# Antibody substitutions against TonB

The target is the energy transducer TonB from Comamonadaceae: MVAAPSAAETPQDYKQDAARHLYAAYAPLVRKGKLEPLLYGVAIVETELDVDGKVLGVQILRPPAAPEVGPWIVRMIQAASPLPAPARMGPGRFTEIWLVERAGTFQLDTLSEGQN

The starting antibody Fv, numbered sequentially along its heavy (H:) and light (L:) chains, with target residues left unprefixed, is: VH: QVQLQQSDAELVKPGASVKISCKASGYDFKYFIIHWAKQKPEQGLEWIGYIIPVEDTTKYNEKFKGKATLTADKSSSTAYMQLNSLTSEDSAVYFCKRELDDHWGQGTTLTVSS VL: DIQMTQSPASLSVSVGETVTITCRASENIDNNLAWYQQKQGKSPQLLVYAADKLADGVPSRFSGSGSGTQYSLKINSLQSEDFGSYYCQHDDYDSLTFGGGTRLEIK

Predicted structure:
Amino acid sequence: MVAAPSAAETPQDYKQDAARHLYAAYAPLVRKGKLEPLLYGVAIVETELDVDGKVLGVQILRPPAAPEVGPWIVRMIQAASPLPAPARMGPGRFTEIWLVERAGTFQLDTLSEGQN
Amino acid sequence: QVQLQQSDAELVKPGASVKISCKASGYDFKYFIIHWAKQKPEQGLEWIGYIIPVEDTTKYNEKFKGKATLTADKSSSTAYMQLNSLTSEDSAVYFCKRELDDHWGQGTTLTVSS
Amino acid sequence: DIQMTQSPASLSVSVGETVTITCRASENIDNNLAWYQQKQGKSPQLLVYAADKLADGVPSRFSGSGSGTQYSLKINSLQSEDFGSYYCQHDDYDSLTFGGGTRLEIK
Repeated sequence: MVAAPSAAETPQDYKQDAARHLYAAYAPLVRKGKLEPLLYGVAIVETELDVDGKVLGVQILRPPAAPEVGPWIVRMIQAASPLPAPARMGPGRFTEIWLVERAGTFQLDTLSEGQN
Repeated sequence: QVQLQQSDAELVKPGASVKISCKASGYDFKYFIIHWAKQKPEQGLEWIGYIIPVEDTTKYNEKFKGKATLTADKSSSTAYMQLNSLTSEDSAVYFCKRELDDHWGQGTTLTVSS
Repeated sequence: DIQMTQSPASLSVSVGETVTITCRASENIDNNLAWYQQKQGKSPQLLVYAADKLADGVPSRFSGSGSGTQYSLKINSLQSEDFGSYYCQHDDYDSLTFGGGTRLEIK
């Protein structure tokens, strides 16, 4: 799936477009509604992009306290490359918080609907 | 219940190819990573590579490039590993494993014998 | 490539003894290290992840420790069901590397 370029001018606005792209790529796994009270894993990740939105790297800034969640997130982001081209923002880095439930469903903090 | 069911043991001649299957059930197959590993008799584990079925994304241990080919059939929820140009060094038990929550197949024994 | 050197290769011990198995990485792996147990004829099972965190259902007599390049798995008060092989494993998010394994036998 090739996304339209992002019109965002800042990393804060760009992460909205990136989050929507990931939701489109992994729609059956996106938790609709509020997250469970006790999450399986929470990770803070940083993604580096080139001018075309190609993922150059993913780093775990805060590792999840659950087995295999971190590597899974990294590989999922890499597989969703390219992200929307950062046409206005330019190449750079942005951060996202992944909120993962035991079944592998998730929300991204940028688009989170809260937690019960 | 997440389950990975691997194909039966194989006995093959040197120079042949074999295709080992790993059929998944109990979850949405195409969005979860499948790893493959090799274990020779009374020896350690060796990672071969992984596949992410939704995009057919693969990554290989350099040692196995050209030896192994990983594929997935999303319609049958089955991952495959093909091994080419078999020699006795390929005789081993091969495992598939789903990433997230430690799910393994039961293993497939491959014997390469003249 | 990161290399994982595991020792000892085998070990004969009695029930009730304390066992320590070590795993050395060729460079800093930032606690991205897991320990697996494999009983003969079975698939591996996760014991420890992130160097020192027990997987669900693992008895507290197992513990992981270490940092940087050196890591250990300790089994306090060994039980008869603890026989088998033990492997460390590193995942650098690009590839996986297993240690050579340790076979734990009852004396």

Every structure and binding outcome here comes from prediction, and none has been measured.

1. What happens when the starting design takes H:Thr57Ile and L:Asp91Trp? Predicted binding is much weaker, and the starting design remains the running best. H:Thr57 in CDR-H2 only grazes Ala79, while L:Asp91 in CDR-L3 lies against Pro71 and forms a salt bridge with Arg75. The mutant cannot be placed reliably. Trading that charge pair for a bulky ring may be costly, but neither substitution is tested alone.

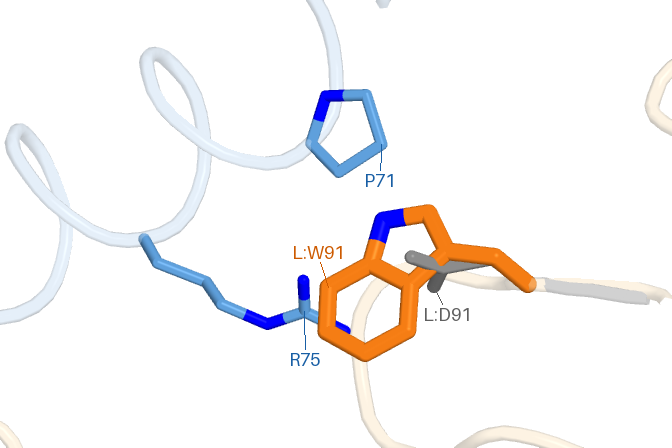
L:Asp91Trp is laid onto the earlier pose near Pro71 and Arg75, with the old side chain gray, the new one orange and target residues blue. Dashes in these pictures mark polar contacts in a single prediction; some don't hold up in repeat predictions, and the text doesn't count them.

2. How does L:Tyr93Glu fare? It is expected to reduce affinity and is dropped. The CDR-L3 tyrosine covers Ile60, Gly70, Pro71 and Val74, whereas glutamate just brushes Pro71, and the antibody shifts. In the starting pose, this nonpolar patch seems to suit a ring better than a charge.

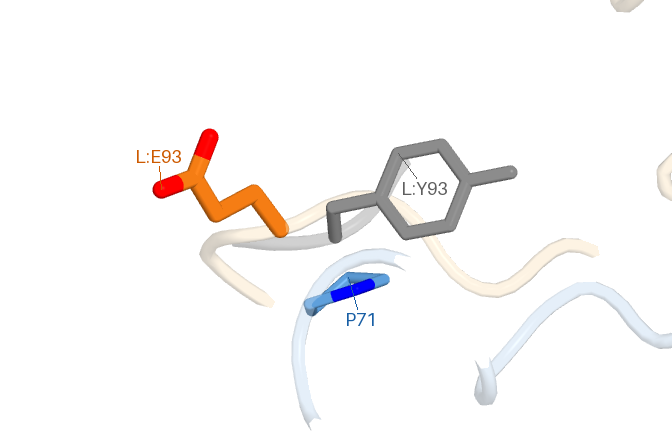
L:Tyr93Glu is shown near Pro71, with the old binder laid onto the new pose.

3. What does H:Tyr31Ile do in CDR-H1? It is predicted to strengthen binding and becomes the running best. Tyrosine rests on Tyr26, Pro28 and Leu29; isoleucine instead meets helical Arg75 and Met76, with a backbone hydrogen bond to Arg75. The pose shifts, bringing H:Phe32 onto Trp72 and letting H:Arg98 bond to the Ala103 backbone, though the H:Lys97 salt bridge to Glu68 is lost. The smaller side chain may allow a better overall seating.

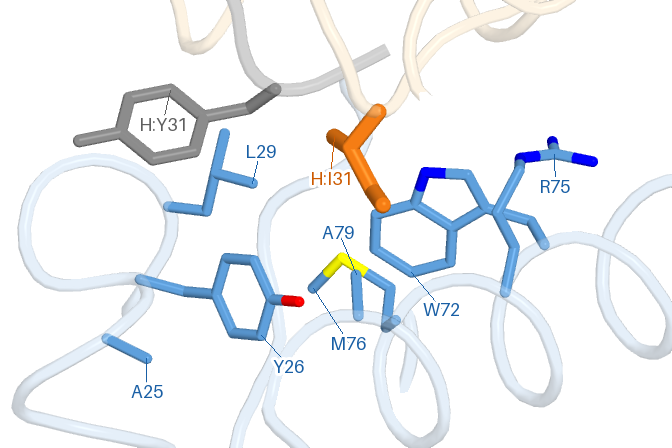
H:Tyr31Ile is shown with Tyr26, Leu29, Trp72, Arg75 and Met76.

4. What follows from H:Asp28Leu, also in CDR-H1? Predicted binding is stronger, so the substitution is kept. Aspartate hardly reaches Ala25 and Tyr26, but leucine settles against Tyr26 and Leu29, and H:Ile31 gains contact with Tyr26. A hydrophobic side chain probably suits this greasy helical surface.

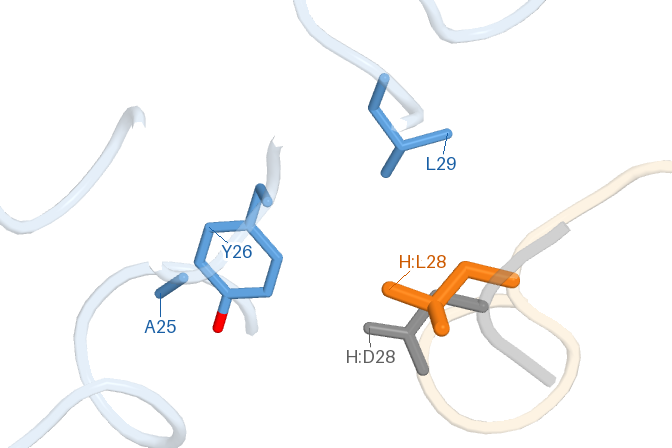
H:Asp28Leu is shown with Ala25, Tyr26 and Leu29.

5. Does L:Asp91Asn matter? Predicted affinity is about the same, and the running best stands. In the current pose, the aspartate sits near the similarly charged Glu68, and asparagine replaces that pairing with a hydrogen bond. The contacts do not explain why this brings no clear gain.

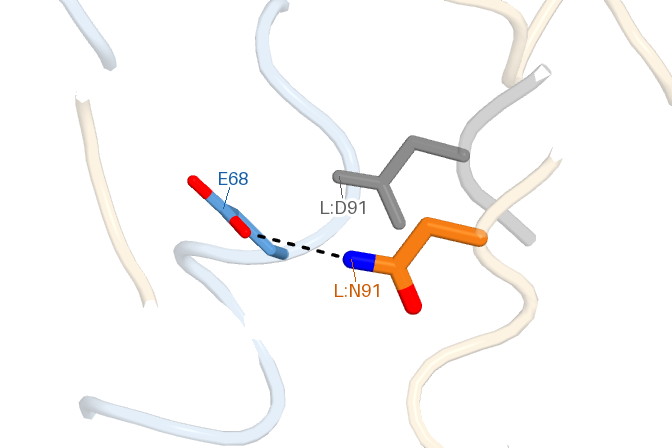
L:Asp91Asn is shown beside Glu68.

6. How do H:Arg98Val and H:Leu100Lys affect CDR-H3? The pair is strongly disfavored by the calculation and is discarded. In the running best, H:Arg98 bonds to the Ala103 backbone, and H:Leu100 nestles among Tyr40, Glu68 and Trp72. No dependable pose emerges for the mutant. Losing the hydrogen bond or putting a charge between aromatic rings could each be responsible.

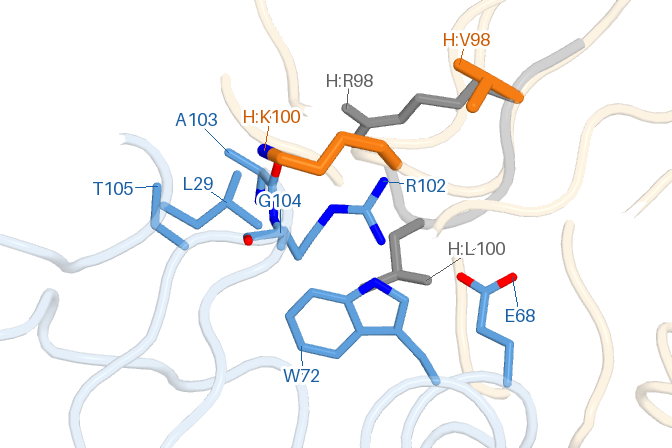
H:Leu100Lys and H:Arg98Val are laid onto the earlier pose near Glu68, Trp72, Ala103 and Gly104.

7. What comes of combining H:Ile52Val, H:Glu55Phe, L:Asn32Asp and L:Asp94Thr? The set is expected to reduce affinity sharply, and none of it is kept. Beforehand, H:Ile52 leans on Arg75, H:Glu55 skims it, L:Asn32 meets Pro67, and L:Asp94 has no consistent partner. The mutant's placement is too uncertain for contacts to identify a cause.

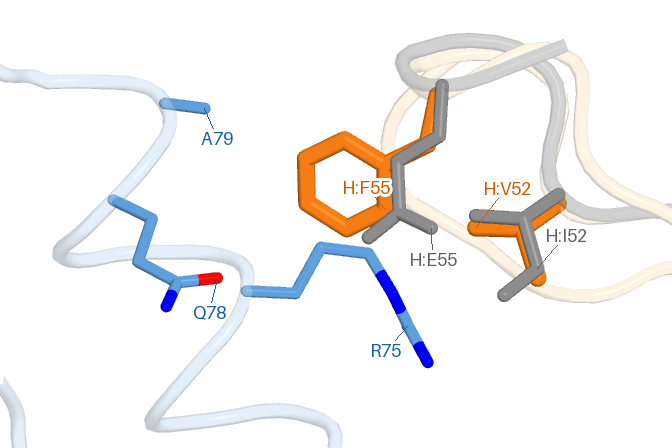
H:Glu55Phe and H:Ile52Val are laid onto the earlier pose near Arg75, Gln78 and Ala79.

8. What about H:Leu28Asp, H:Ile31Pro, H:Glu55Ile and H:Asp101Tyr together? Predicted binding is far weaker, leaving the running best unchanged. H:Asp28 loses hold of Tyr26 and Leu29, and H:Pro31 gives up Tyr26, Arg75 and Met76 for Leu29. H:Ile55 reaches Tyr26 and Ala79, while H:Tyr101 swaps a salt bridge with Arg102 for contact with it and Tyr40. The pose shifts, and undoing the earlier CDR-H1 gains plausibly contributes to the loss.

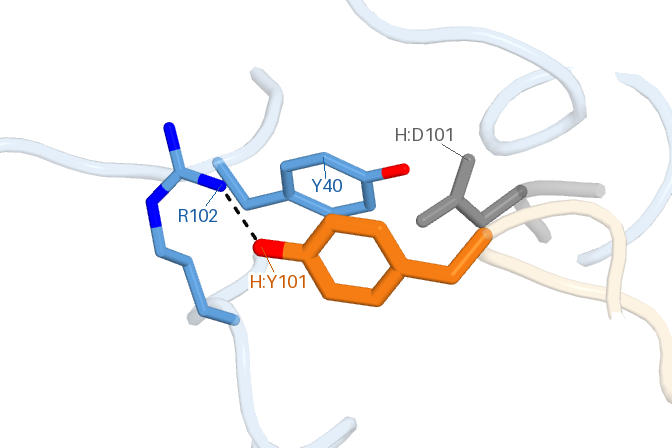
H:Asp101Tyr is shown near Tyr40 and Arg102, with the old binder laid onto the new pose.

9. How does the pair H:Ile33Ala and H:Asp101Gly perform? It is favored by the calculation and becomes the running best. Alanine keeps only a trace of isoleucine's contact with Arg75. Glycine in CDR-H3 exchanges the Arg102 salt bridge for a backbone-to-backbone hydrogen bond with the same residue. Its flexibility may help it fit this target loop, although the credit cannot be divided between the substitutions.

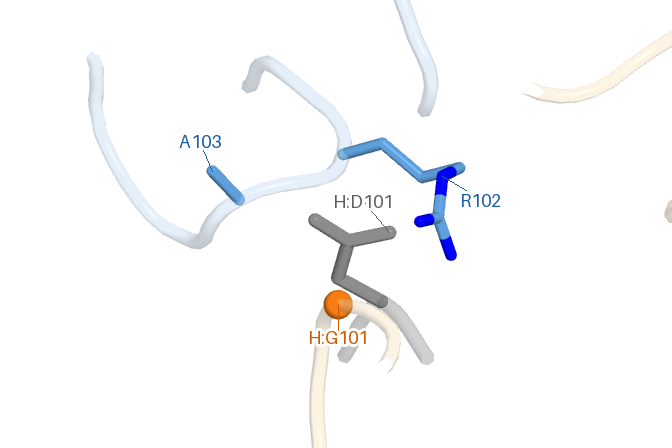
H:Asp101Gly is shown with Arg102 and Ala103.

10. What is the effect of H:Ile31Leu with H:Ile52Asp? They are predicted to weaken binding greatly and are rejected. H:Ile31 touches Tyr26, Arg75 and Met76, and H:Ile52 lies along Arg75, but the mutant has no trustworthy pose. Aspartate might seem a natural partner for arginine, yet nonpolar contact may matter more there; leucine's different branching could also be at fault.

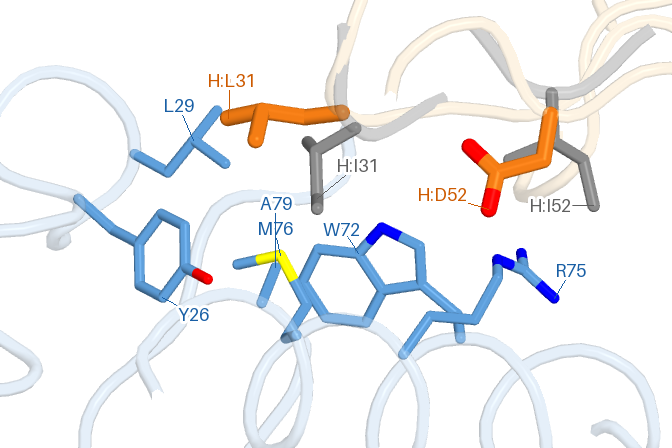
H:Ile31Leu and H:Ile52Asp are shown with Tyr26, Trp72, Arg75 and Met76.

11. Does L:Ala55Glu in CDR-L2 make a difference? Predicted binding is essentially unchanged, so it is not adopted. Alanine has no steady partner, and glutamate only just reaches Arg102, probably too marginally for their opposite charges to help.

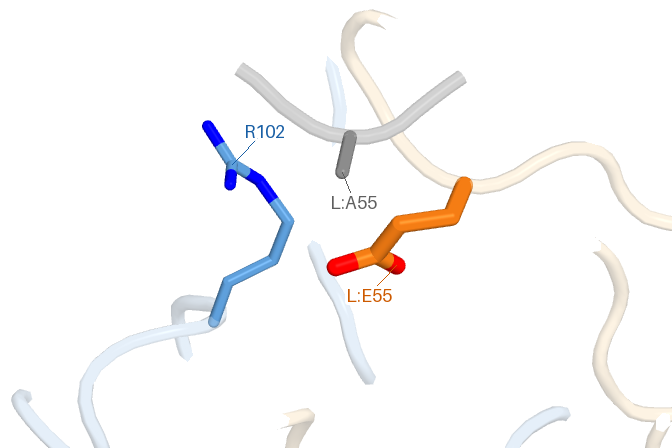
L:Ala55Glu is shown near Arg102.

12. How do H:Leu28Thr, H:Ile31Val, H:Phe32Tyr and H:Leu100Ile fare as a group? They are expected to reduce affinity, and the running best holds. H:Thr28 keeps Tyr26 but loses Leu29, H:Val31 keeps its backbone bond to Arg75 but no longer rests against it, and H:Ile100 loses Gly104. H:Tyr32 replaces close contact with Gly104 by a hydrogen bond to its backbone. Small losses of nonpolar fit may together outweigh the new polar bonds.

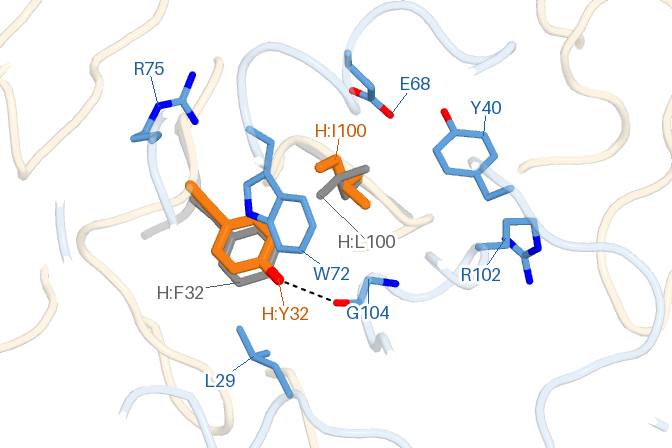
H:Leu100Ile and H:Phe32Tyr are shown with Leu29, Tyr40, Glu68, Trp72 and Gly104.

13. What results from H:Ile52Val, H:Glu55Asp, L:Asp91Asn and L:Tyr93Glu? The combination is expected to enhance affinity, and all of it is carried forward. H:Val52 retains contact with Arg75, while H:Asp55 loses the salt bridge that glutamate has with it in the preceding design. L:Asn91 removes a negative charge near Glu68, and L:Glu93 touches Pro67 and Pro71 where tyrosine touches Glu68 and Pro71. The contacts do not clearly account for the gain. However, the tyrosine has already left the patch it covers at the start, which may make it easier to replace than in mutant 2.

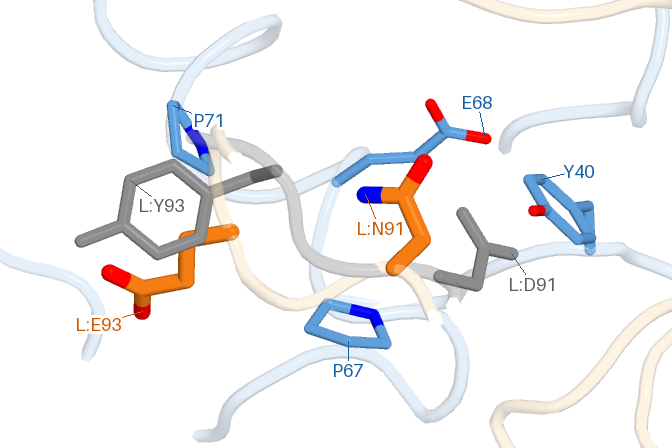
L:Tyr93Glu and L:Asp91Asn are shown with Tyr40, Pro67, Glu68 and Pro71.

14. What do H:Val54Arg and L:Asn32Phe bring? Predicted binding is weaker, and both are dropped. In CDR-H2, valine rests on Arg75, whereas arginine meets Ala79 instead, perhaps repelled by the like charge. In CDR-L1, phenylalanine adds Ala65 and Ala66 to the existing Pro67 contact, but its separate effect is unknown.

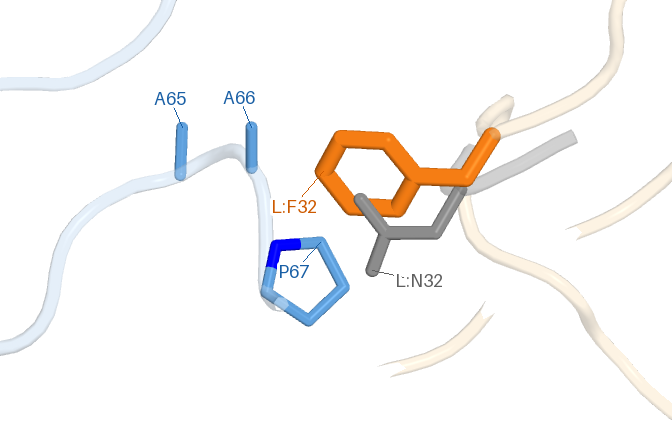
L:Asn32Phe is shown with Ala65, Ala66 and Pro67.

15. What happens on reverting with L:Glu93Tyr? The reversion is disfavored by the calculation, so glutamate stays. Tyrosine keeps Pro67 and Pro71 and adds Glu68, and L:Asn91 gains a hydrogen bond to Glu68. These added contacts do not explain the outcome, but the single substitution shows that glutamate is preferred in this background.

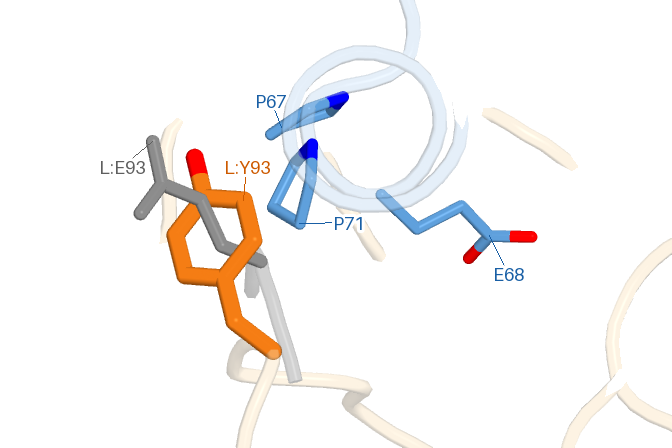
L:Glu93Tyr is shown with Pro67, Glu68 and Pro71.

16. How does H:Leu100Phe compare? Predicted affinity hardly moves, and leucine is retained. Phenylalanine preserves the contacts with Tyr40, Glu68, Trp72 and Gly104, adding Val69 and a backbone hydrogen bond to Glu68. The site appears to accept either hydrophobic side chain without rewarding extra bulk.

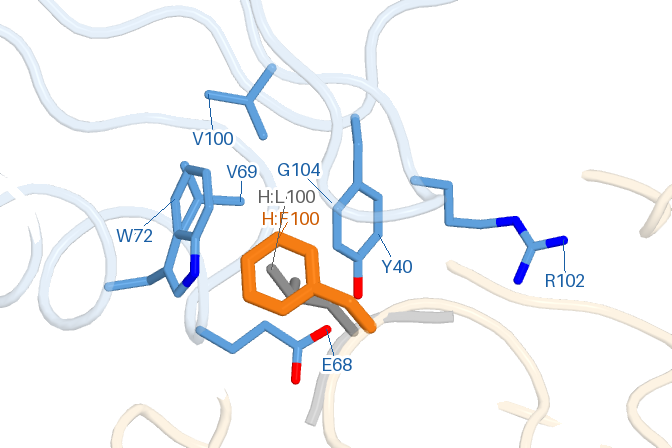
H:Leu100Phe is shown with Tyr40, Glu68, Val69, Trp72 and Gly104.

The best design overall is mutant 13, with a confidently modelled interface and much stronger predicted binding than the start. It carries H:Asp28Leu, H:Tyr31Ile, H:Ile33Ala, H:Ile52Val, H:Glu55Asp, H:Asp101Gly, L:Asp91Asn and L:Tyr93Glu.

Its sequence is: VH: QVQLQQSDAELVKPGASVKISCKASGYLFKIFAIHWAKQKPEQGLEWIGYIVPVDDTTKYNEKFKGKATLTADKSSSTAYMQLNSLTSEDSAVYFCKRELGDHWGQGTTLTVSS VL: DIQMTQSPASLSVSVGETVTITCRASENIDNNLAWYQQKQGKSPQLLVYAADKLADGVPSRFSGSGSGTQYSLKINSLQSEDFGSYYCQHNDEDSLTFGGGTRLEIK

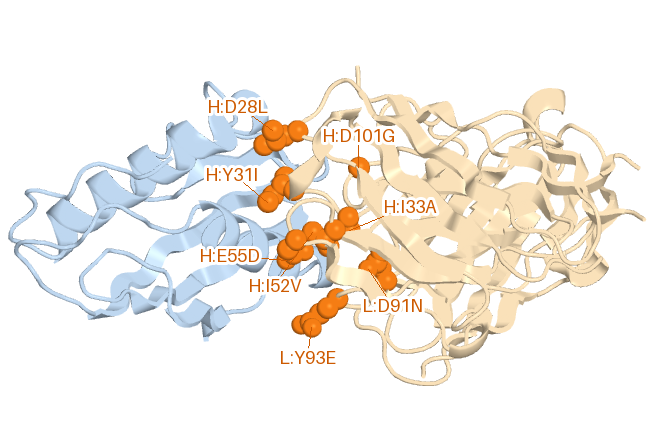
The whole final complex shows the target in pale blue, the binder in pale orange and side chains that differ from the start as orange spheres.

Against TonB, the predictions favor hydrophobic heavy-chain residues over the helical surface formed by Tyr26, Leu29, Trp72, Arg75 and Met76. H:Leu28 and H:Ile31 have the clearest support, with H:Phe32 alongside. Arg75 is met by H:Val52 and H:Val54 and forms a salt bridge with H:Glu99. In CDR-H3, leucine or phenylalanine at H:100 fits between Tyr40 and Trp72, while H:Arg98 and H:Gly101 bond to the backbone of Ala103 and Arg102. On the light chain, L:Tyr49 meets Tyr40 and Arg102, and L:Glu93 is favored over tyrosine beside Pro67 and Pro71, though only in the later background.

The predictions argue against aspartate at H:28 and a return to tyrosine at H:31. Less certainly, because these come only in combinations, they disfavor charges at H:52, H:54 and H:100, proline at H:31, tryptophan at L:91, and trimming several hydrophobic contacts at once. Extra contacts alone do not ensure stronger predicted binding.